# Mutating a minibinder against sulfurtransferase TusA

The target was the sulfurtransferase TusA from Pseudomonadota.

Target sequence: MGMDMVNVVLDMKGLSCPRPLIGAKRMVDELAAGQVLLLVSDCPGTQDDLFAWAKLTGNQILKTEKMPDGGTGYHIQKGKGHAHNANVTLDIRGAVCPGPIVEAKKLLNGMQTGEVLKLVSDCPGVQSDIGGWASATGMTLLETVESAAGVHEFYIRKG

Starting minibinder: GFRIEEFDGRYIIVYEDRDGDEVRVYAEIRDGVITIRLTSADDDVLEFFPEALRFFMRIAEERSR

Here is the predicted structure of the unmutated complex.
Amino acid sequence: MGMDMVNVVLDMKGLSCPRPLIGAKRMVDELAAGQVLLLVSDCPGTQDDLFAWAKLTGNQILKTEKMPDGGTGYHIQKGKGHAHNANVTLDIRGAVCPGPIVEAKKLLNGMQTGEVLKLVSDCPGVQSDIGGWASATGMTLLETVESAAGVHEFYIRKG
Amino acid sequence: GFRIEEFDGRYIIVYEDRDGDEVRVYAEIRDGVITIRLTSADDDVLEFFPEALRFFMRIAEERSR
Repeated sequence: MGMDMVNVVLDMKGLSCPRPLIGAKRMVDELAAGQVLLLVSDCPGTQDDLFAWAKLTGNQILKTEKMPDGGTGYHIQKGKGHAHNANVTLDIRGAVCPGPIVEAKKLLNGMQTGEVLKLVSDCPGVQSDIGGWASATGMTLLETVESAAGVHEFYIRKG
Repeated sequence: GFRIEEFDGRYIIVYEDRDGDEVRVYAEIRDGVITIRLTSADDDVLEFFPEALRFFMRIAEERSR
């Protein structure tokens, strides 16, 4: 039997929303990718707050459980997440290579230096090619995130 | 700043708030898991969370040696 690993427990029972979300965010910001916070809260709004926040920030709610001594426990895993905000998003799932990189190049050509493009693709060739392409064209590949099975998000800064 | 007091395997993080009053946050380390329990949610306490967690994680690592 495997046990879920929890690195930090933050018990915030008795505290009103949005304090449990604020506490969770501050703790998760200090965790390394893959580490897990167990947040305990009895404020009814906590679930909606946490799921919205996790979706926006690339963290994952692994499990929700009723706690024996009251409140609800949320197992929040620090995702590999995006360290960067994107100025432009191109979601081009379904396109075959080299389409995603071709379209990304067109958008980057129109962007200002320092701006970040988020490229969302499900073609396996993009992951293998994007790093060399960015280097060769003066762009910077800041981060790659697998957001779902076979789907990758690439954060590319205009050089 | 803050300081850490230890009592029988449990820890208290002590802050001085902007009025000069002490605020206490209870913590413990058990099997490598850090547990922090709040009895109030003063904004000043929440401001110190990152620093307190980093400091407490260092203590937990030292005890595992």

Every structure and binding outcome here was predicted by computer, and none was measured.

## Round 1: Position 33

Mutating the binder's Val33 to Tyr was expected to hurt binding, so the starting design remained the baseline. Val33, in the binder's fourth strand, had rested against target Val6. The mutant could not be placed reliably on the target, perhaps because a large phenol ring suited this spot less well than a compact aliphatic group.

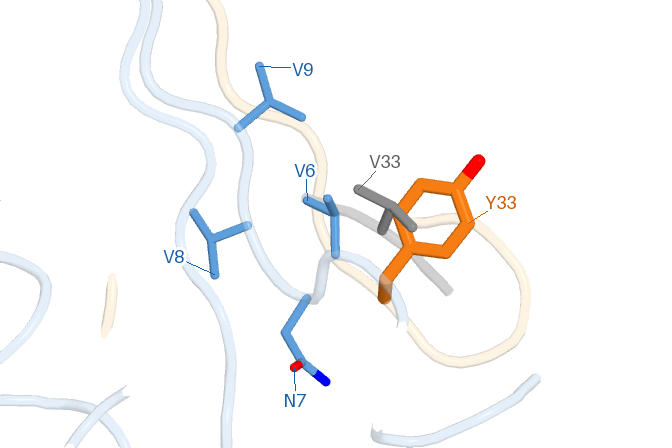
Val33 to Tyr near target Val6, Asn7, Val8 and Val9, with the old side chain gray, the new one orange and the target's residues blue. Only one of the repeated predictions is pictured each time, with dashes for its possible hydrogen bonds; the description keeps to bonds found in a majority of the models.

## Round 2: Positions 33, 34 and 53

Val33 to Pro, Ile34 to Val and Leu53 to Phe together ranked worse and were dropped. Ile34 had made backbone hydrogen bonds with target Asn7 and Val9, while Leu53, on the binder's helix, had touched target Val8, Met27 and Glu30. No dependable complex emerged. Proline lacks an amide hydrogen and may have disturbed the strand, though any of the three could have contributed.

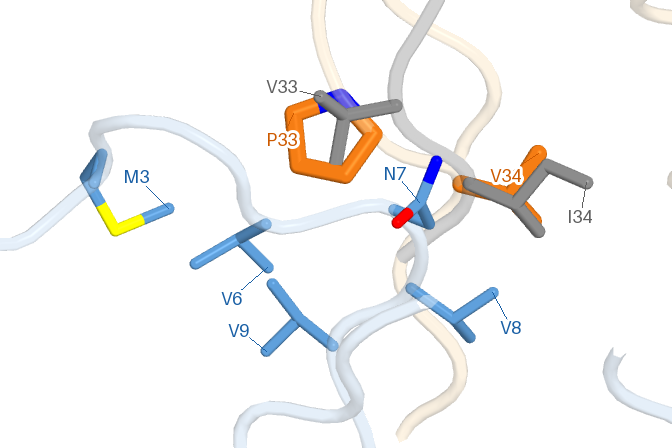
Val33 to Pro and Ile34 to Val, with target Met3 and Val6 through Val9.

## Round 3: Positions 36, 38 and 53

The combination of Ile36 to Lys, Leu38 to Glu and Leu53 to Phe also ranked worse. Binder Ile36 had lain against target Leu10 and Met27, and Leu38, in the following loop, against target Leu10, Met12 and Leu15. The mutant's binding mode was uncertain. Charged groups are costly to bury among such oily side chains, which offered a plausible explanation.

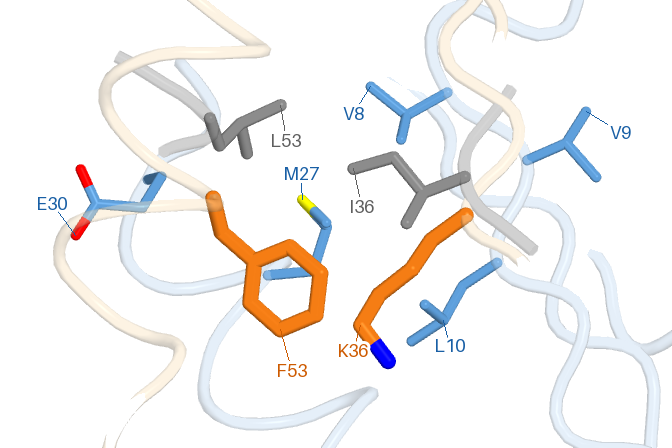
Ile36 to Lys and Leu53 to Phe, with target Val8, Val9, Leu10, Met27 and Glu30.

## Round 4: Position 11

Changing the binder's Tyr11 to Phe left the ranking about the same, and the baseline stood. Neither residue, on the second strand, consistently reached the target. Elsewhere, binder Ile36 lost touch with target Met27 and binder Phe49 with target Gly23, at no evident cost.

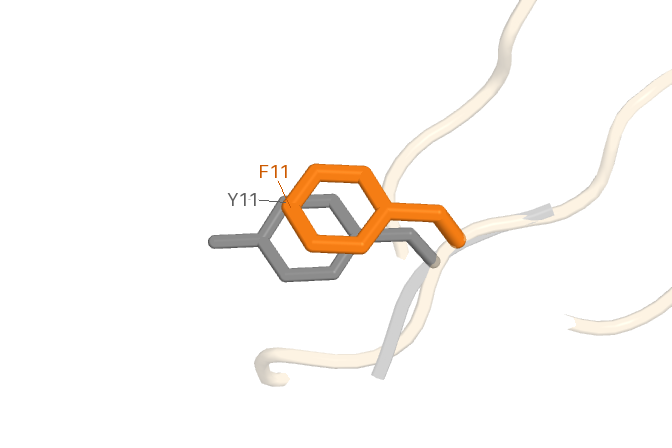
Tyr11 to Phe, with no target residue near enough to be drawn.

## Round 5: Positions 33, 38 and 50

Val33 to Tyr, Leu38 to Lys and Pro50 to Tyr were jointly expected to hurt and were discarded. Binder Pro50 had sat against Arg26 on the target's helix, and Lys38 brought a charge to a hydrophobic site. The complex could not be modelled with confidence, but Tyr33 alone had already had that effect, so little could be learned about the other two.

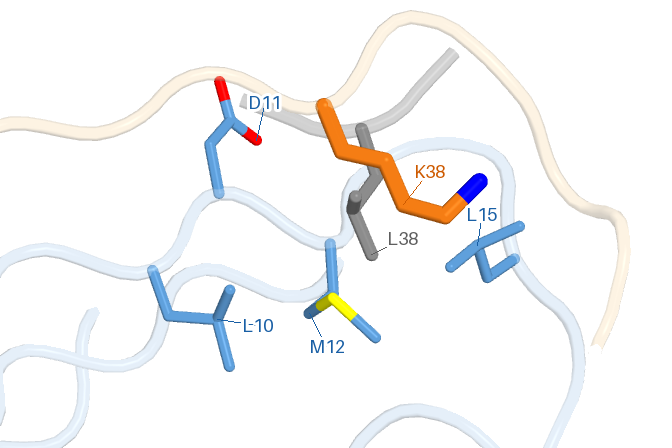
Leu38 to Lys beside target Leu10, Asp11, Met12 and Leu15.

## Round 6: Position 35

Thr35 to Val made little difference to the ranking and was not kept. Both binder residues leaned on target Val9. They are similar in shape and both suit strands, so the hydroxyl seemed dispensable. New contacts from binder Val33 to target Val8 and binder Leu46 to target Ile22 brought no clear benefit.

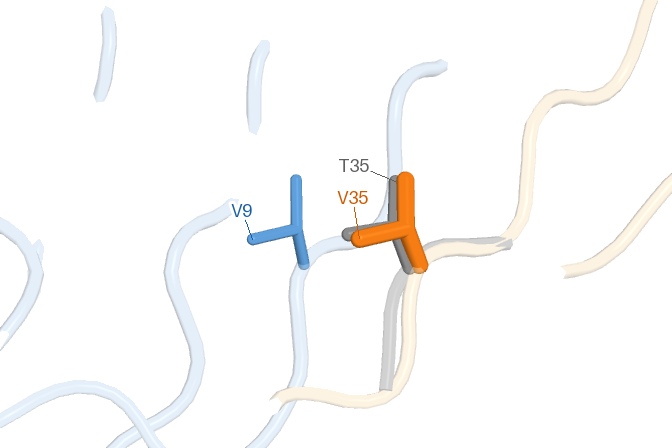
Thr35 to Val next to target Val9.

## Round 7: Positions 35, 36 and 49

With Thr35 to Val, Ile36 to Val and Phe49 to Arg, the design ranked worse, leaving the baseline unchanged. Phe49, on the binder's helix, had covered target Leu10, Gly23, Arg26 and Met27. No trustworthy arrangement was found. Since Val35 was tolerated alone, suspicion fell on the shorter Val36 or on Arg49, a charge facing hydrophobic residues and another arginine.

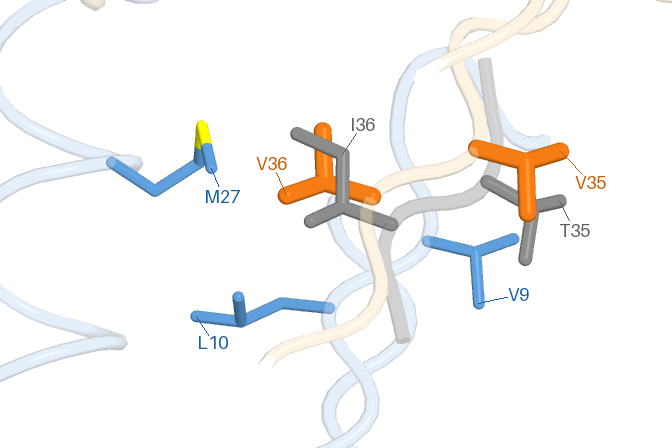
Ile36 to Val and Thr35 to Val, with target Val9, Leu10 and Met27.

## Round 8: Positions 6, 38 and 42

Glu6 to Arg, Leu38 to Val and Asp42 to Thr ranked far better, and all three entered the new baseline. Binder positions 6, on the first strand, and 42, in the loop, had no lasting target contact before or after. Val38 kept the backbone hydrogen bond to target Asp11 and the contact with Leu15, but gave up Leu10 and Met12.

Binder Phe49 now reached target Met12 and binder Leu46 reached target Ile22, while Ile36 left target Met27. A smaller residue at 38 may have let the helix settle differently. The other mutations made the binder less negative, however, and the credit could not be divided.

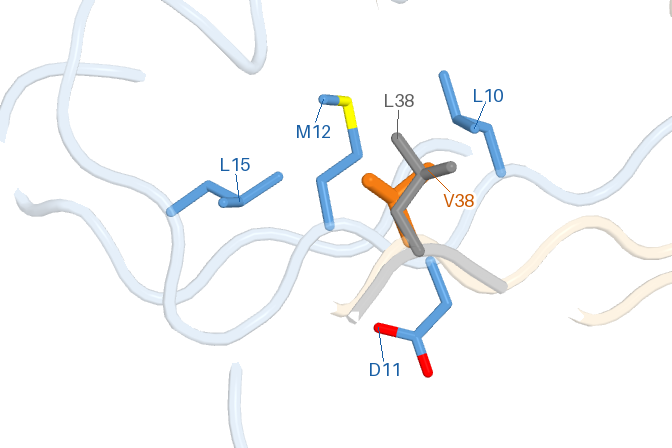
Leu38 to Val among target Leu10, Asp11, Met12 and Leu15.

## Round 9: Positions 37, 41 and 53

Arg37 to Tyr, Ala41 to Gly and Leu53 to Arg were expected to hurt greatly and were rejected. Binder Arg37 had lain alongside target Asp11, and Ala41 had touched target Leu15 while its backbone hydrogen-bonded to target Arg19. The mutant had no well-defined placement. A lost positive charge, a looser loop or an arginine crowding target Val8 and Met27 could each have been responsible.

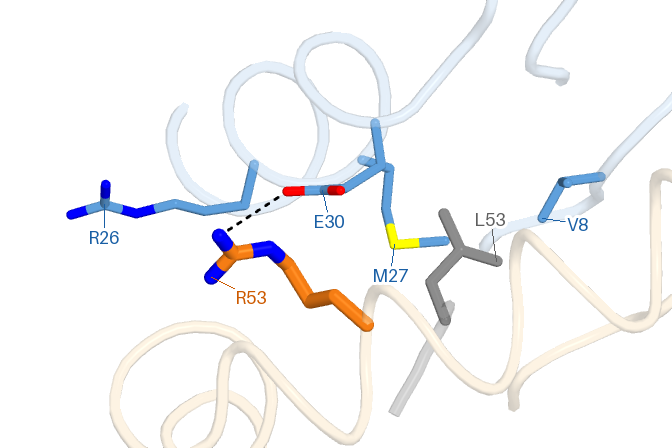
Leu53 to Arg near target Val8, Arg26, Met27 and Glu30.

## Round 10: Positions 33, 36 and 38

A design carrying Val33 to Tyr, Ile36 to Met and Val38 to Ala ranked far worse than the baseline. Tyr33 traded target Val6 for Met3, Asn7 and Val9, and Met36 traded target Leu10 for Met27. Ala38 no longer reached target Leu15, and binder Ala41 lost its hydrogen bond to target Arg19, although the backbone bonds at 36 and 38 survived. Given round 1, Tyr33 was a likely contributor despite its wider reach.

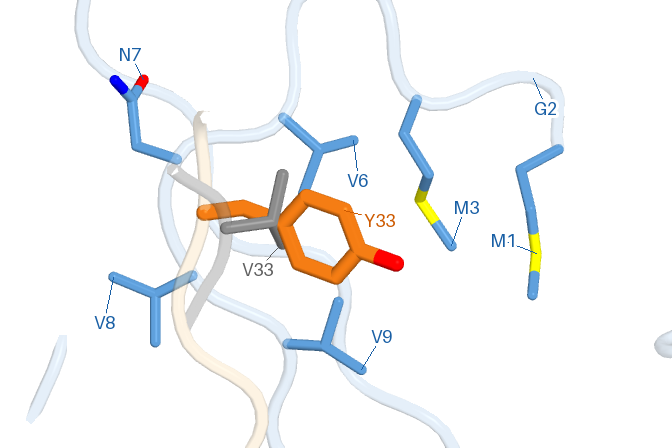
Val33 to Tyr, with target Met1, Gly2, Met3 and Val6 through Val9.

## Round 11: Positions 41, 43 and 64

Ala41 to Arg, Asp43 to Gln and Ser64 to Leu ranked far worse as a set and went no further. Asp43, early in the binder's helix, had formed a salt bridge with target Arg19, whereas Ser64 had no steady partner on the target. The prediction gave no reliable complex. Adding a positive charge near Arg19 while removing a negative one may have caused repulsion.

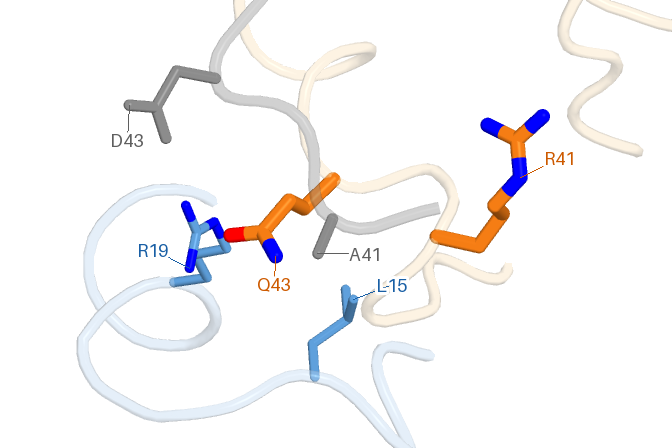
Asp43 to Gln and Ala41 to Arg, laid onto the earlier design's pose, with target Leu15 and Arg19.

## Round 12: Positions 35, 37 and 53

A large penalty was expected from Thr35 to Ile, Arg37 to Glu and Leu53 to Ser, so the baseline stayed. Ile35 still met target Val9, but Glu37 put a negative charge beside target Asp11. Ser53 kept only target Met27, losing Val8 and Glu30. Binder Phe49 also slipped from target Met12 and Gly23. Fresh contacts elsewhere, such as binder Met57 with target Glu30, apparently could not offset the repulsion and lost hydrophobic cover.

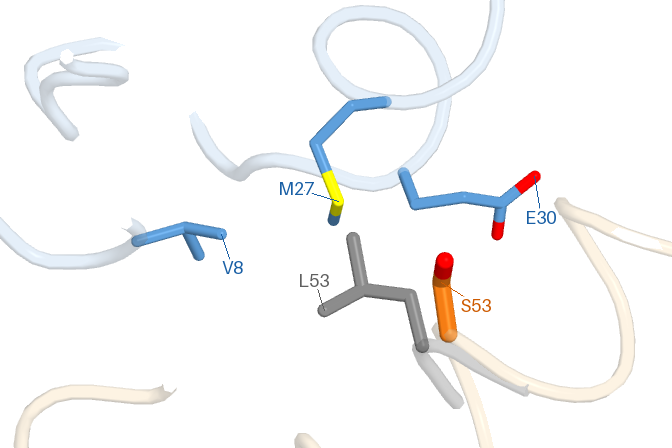
Leu53 to Ser facing target Val8, Met27 and Glu30.

## Round 13: Positions 53, 54 and 64

Leu53 to Arg, Arg54 to Gln and Ser64 to Arg also ranked far worse and were set aside. Binder Arg54 had made a salt bridge with target Glu30, which neutral glutamine cannot do. The mutant's position on the target was unresolved. As in round 9, Arg53 may have been a poor match for target Val8 and Met27, even with Glu30 nearby.

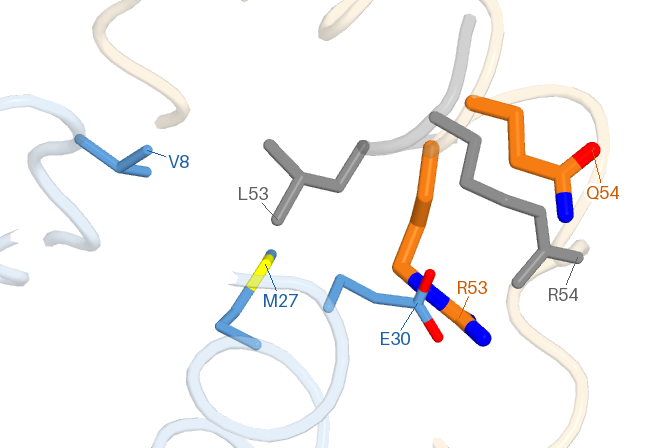
Leu53 to Arg and Arg54 to Gln, laid onto the earlier design's pose, with target Val8, Met27 and Glu30.

## Round 14: Position 53

On its own, Leu53 to Val was expected to hurt, and leucine was retained. Valine still touched target Met27 and Glu30 but fell short of Val8. Binder Phe49 lost target Met12 and Gly23, while Val38 picked up Met12. Being hydrophobic was apparently not enough here: leucine's reach, and perhaps its greater preference for helices, seemed to matter.

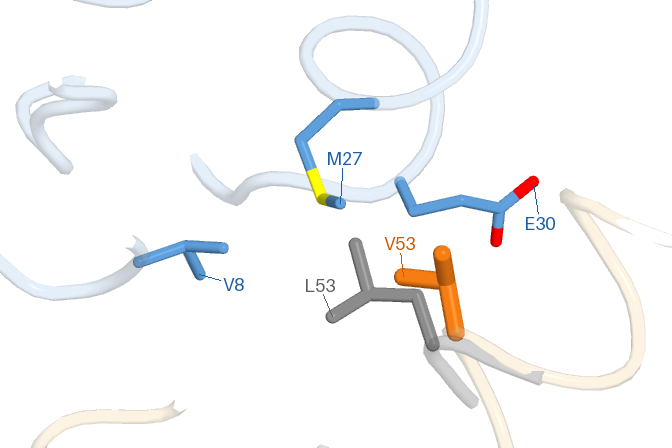
Leu53 to Val with target Val8, Met27 and Glu30.

## Round 15: Positions 33, 41 and 53

Val33 to Ala, Ala41 to Pro and Leu53 to Tyr produced a design that ranked far worse and was not adopted. No convincing complex remained to inspect. Alanine offered less surface to target Val6, proline restricted the loop beside target Arg19, and tyrosine may have been too bulky for leucine's site. These effects could not be separated.

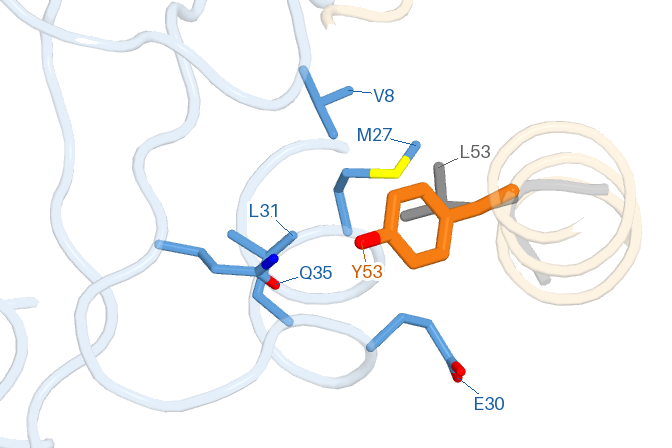
Leu53 to Tyr near target Val8, Met27, Glu30, Leu31 and Gln35.

## Round 16: Position 49

The single mutation Phe49 to Leu was expected to help and became part of the baseline. Leu49 held on to target Leu10 and Met27 but released Gly23 and Met12, the latter passing to binder Val38. Target Arg19 lost its hydrogen bond with binder Ala41 and its contact with Leu46. The contacts alone did not explain the gain, though a smaller, more flexible side chain may have fitted more comfortably than the ring.

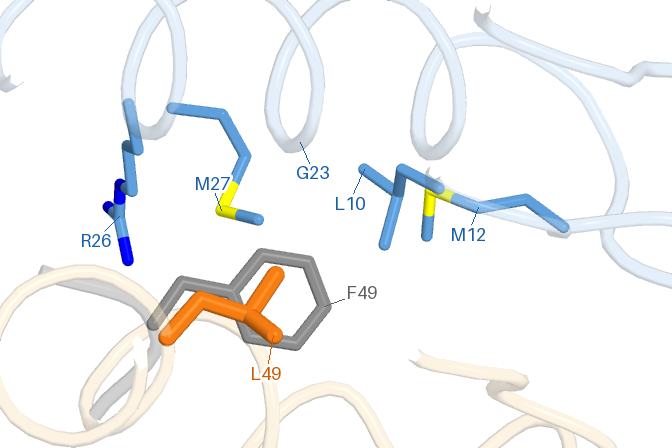
Phe49 to Leu among target Leu10, Met12, Gly23, Arg26 and Met27.

## Round 17: Positions 3, 38 and 43

Arg3 to His, Val38 to Ala and Asp43 to Ala ranked better, and all were carried forward. Position 3, on the binder's first strand, made no steady target contact with either residue. Ala38 kept its backbone bond to target Asp11 but lost Met12 and Leu15. Ala43 replaced the salt bridge to target Arg19 with simple packing.

Binder Thr39 gained target Asp11 and Lys13, Leu46 regained target Arg19, and Arg37 left target Asp11. Smaller side chains may have let the loop lie closer, but no mutation was isolated. Ala38 had also appeared in round 10, so its value could depend on context.

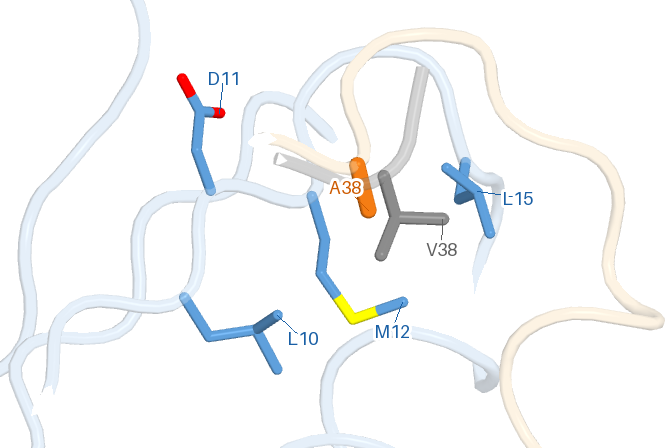
Val38 to Ala beside target Leu10, Asp11, Met12 and Leu15.

## Round 18: Position 36

Ile36 to Met was expected neither to help nor to hurt appreciably, and isoleucine stayed. Methionine preserved the backbone hydrogen bonds with target Val9 and Asp11 but lost the contact with target Leu10. That contact seemed expendable in this background, which added to the suspicion of Tyr33 in round 10.

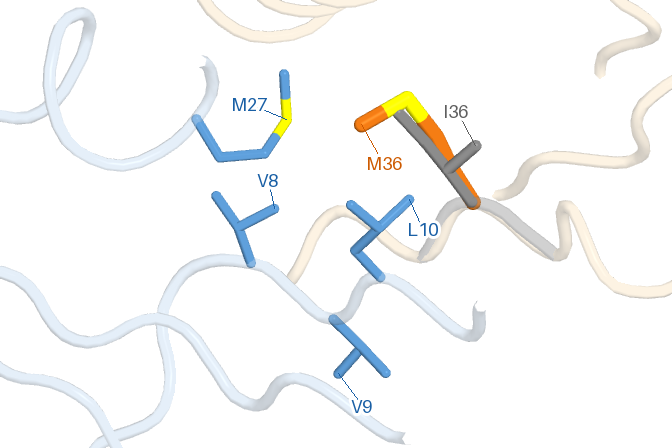
Ile36 to Met with target Val8, Val9, Leu10 and Met27.

## Round 19: Positions 38, 50 and 54

Together, Ala38 to Val, Pro50 to Arg and Arg54 to Phe ranked far worse and were rejected. Binder Pro50 had touched target Arg26 and Glu30, and Arg54 had paired with Glu30. The mutant could not be positioned with any certainty. Because Val38 had served in earlier baselines, the likelier causes were a positive charge beside target Arg26 or the lost salt bridge.

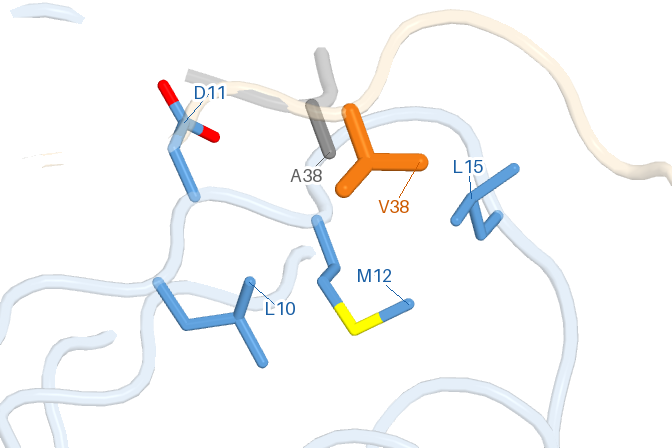
Ala38 to Val near target Leu10, Asp11, Met12 and Leu15.

## The final design and what the target favors

The best design came from round 17. It ranked far better than the start and had a confidently predicted interface. It carried Arg3 to His, Glu6 to Arg, Leu38 to Ala, Asp42 to Thr, Asp43 to Ala and Phe49 to Leu.

Final sequence: GFHIERFDGRYIIVYEDRDGDEVRVYAEIRDGVITIRATSATADVLEFLPEALRFFMRIAEERSR

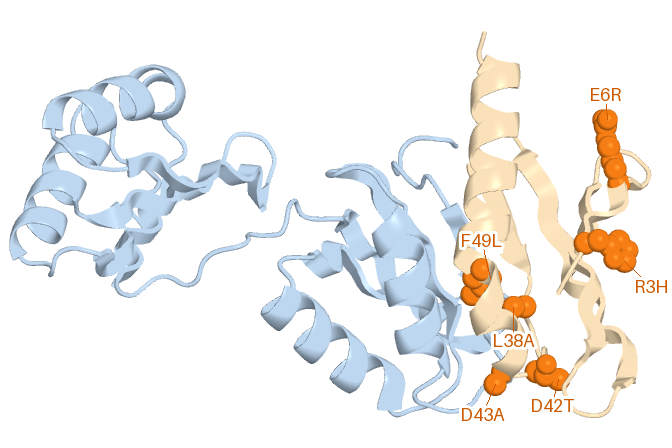
The whole final complex, with the target pale blue, the binder pale orange and side chains that differ from the start as orange spheres.

The predictions favored a binder strand paired with the target's strand. Backbone hydrogen bonds joined binder Ile34 and Ile36 to target Asn7, Val9 and Asp11, and continued through Ala38, Thr39 and Ser40 to target Asp11 and Lys13. Valine was preferred to tyrosine at binder position 33, while Thr or Val served at 35 and Ile or Met at 36. The better designs had small, uncharged residues at 38.

On the binder's helix, the predictions favored leucine at 49, against target Leu10 and Met27, and at 53, against target Val8, Met27 and Glu30. Leu46 lay against target Arg19 and Ile22, and Pro50 against target Arg26 and Glu30. Arg54 retained its salt bridge to target Glu30, although it was never tested alone, whereas the bridge from position 43 to target Arg19 was dispensable.

The clearest mutations to avoid were Tyr at binder position 33 and Val at 53, each predicted to hurt by itself. Combined mutations argued more tentatively against charges at 36, 38, 49 or 53, aromatic rings at 53, and like charges beside target Asp11, Arg19 or Arg26.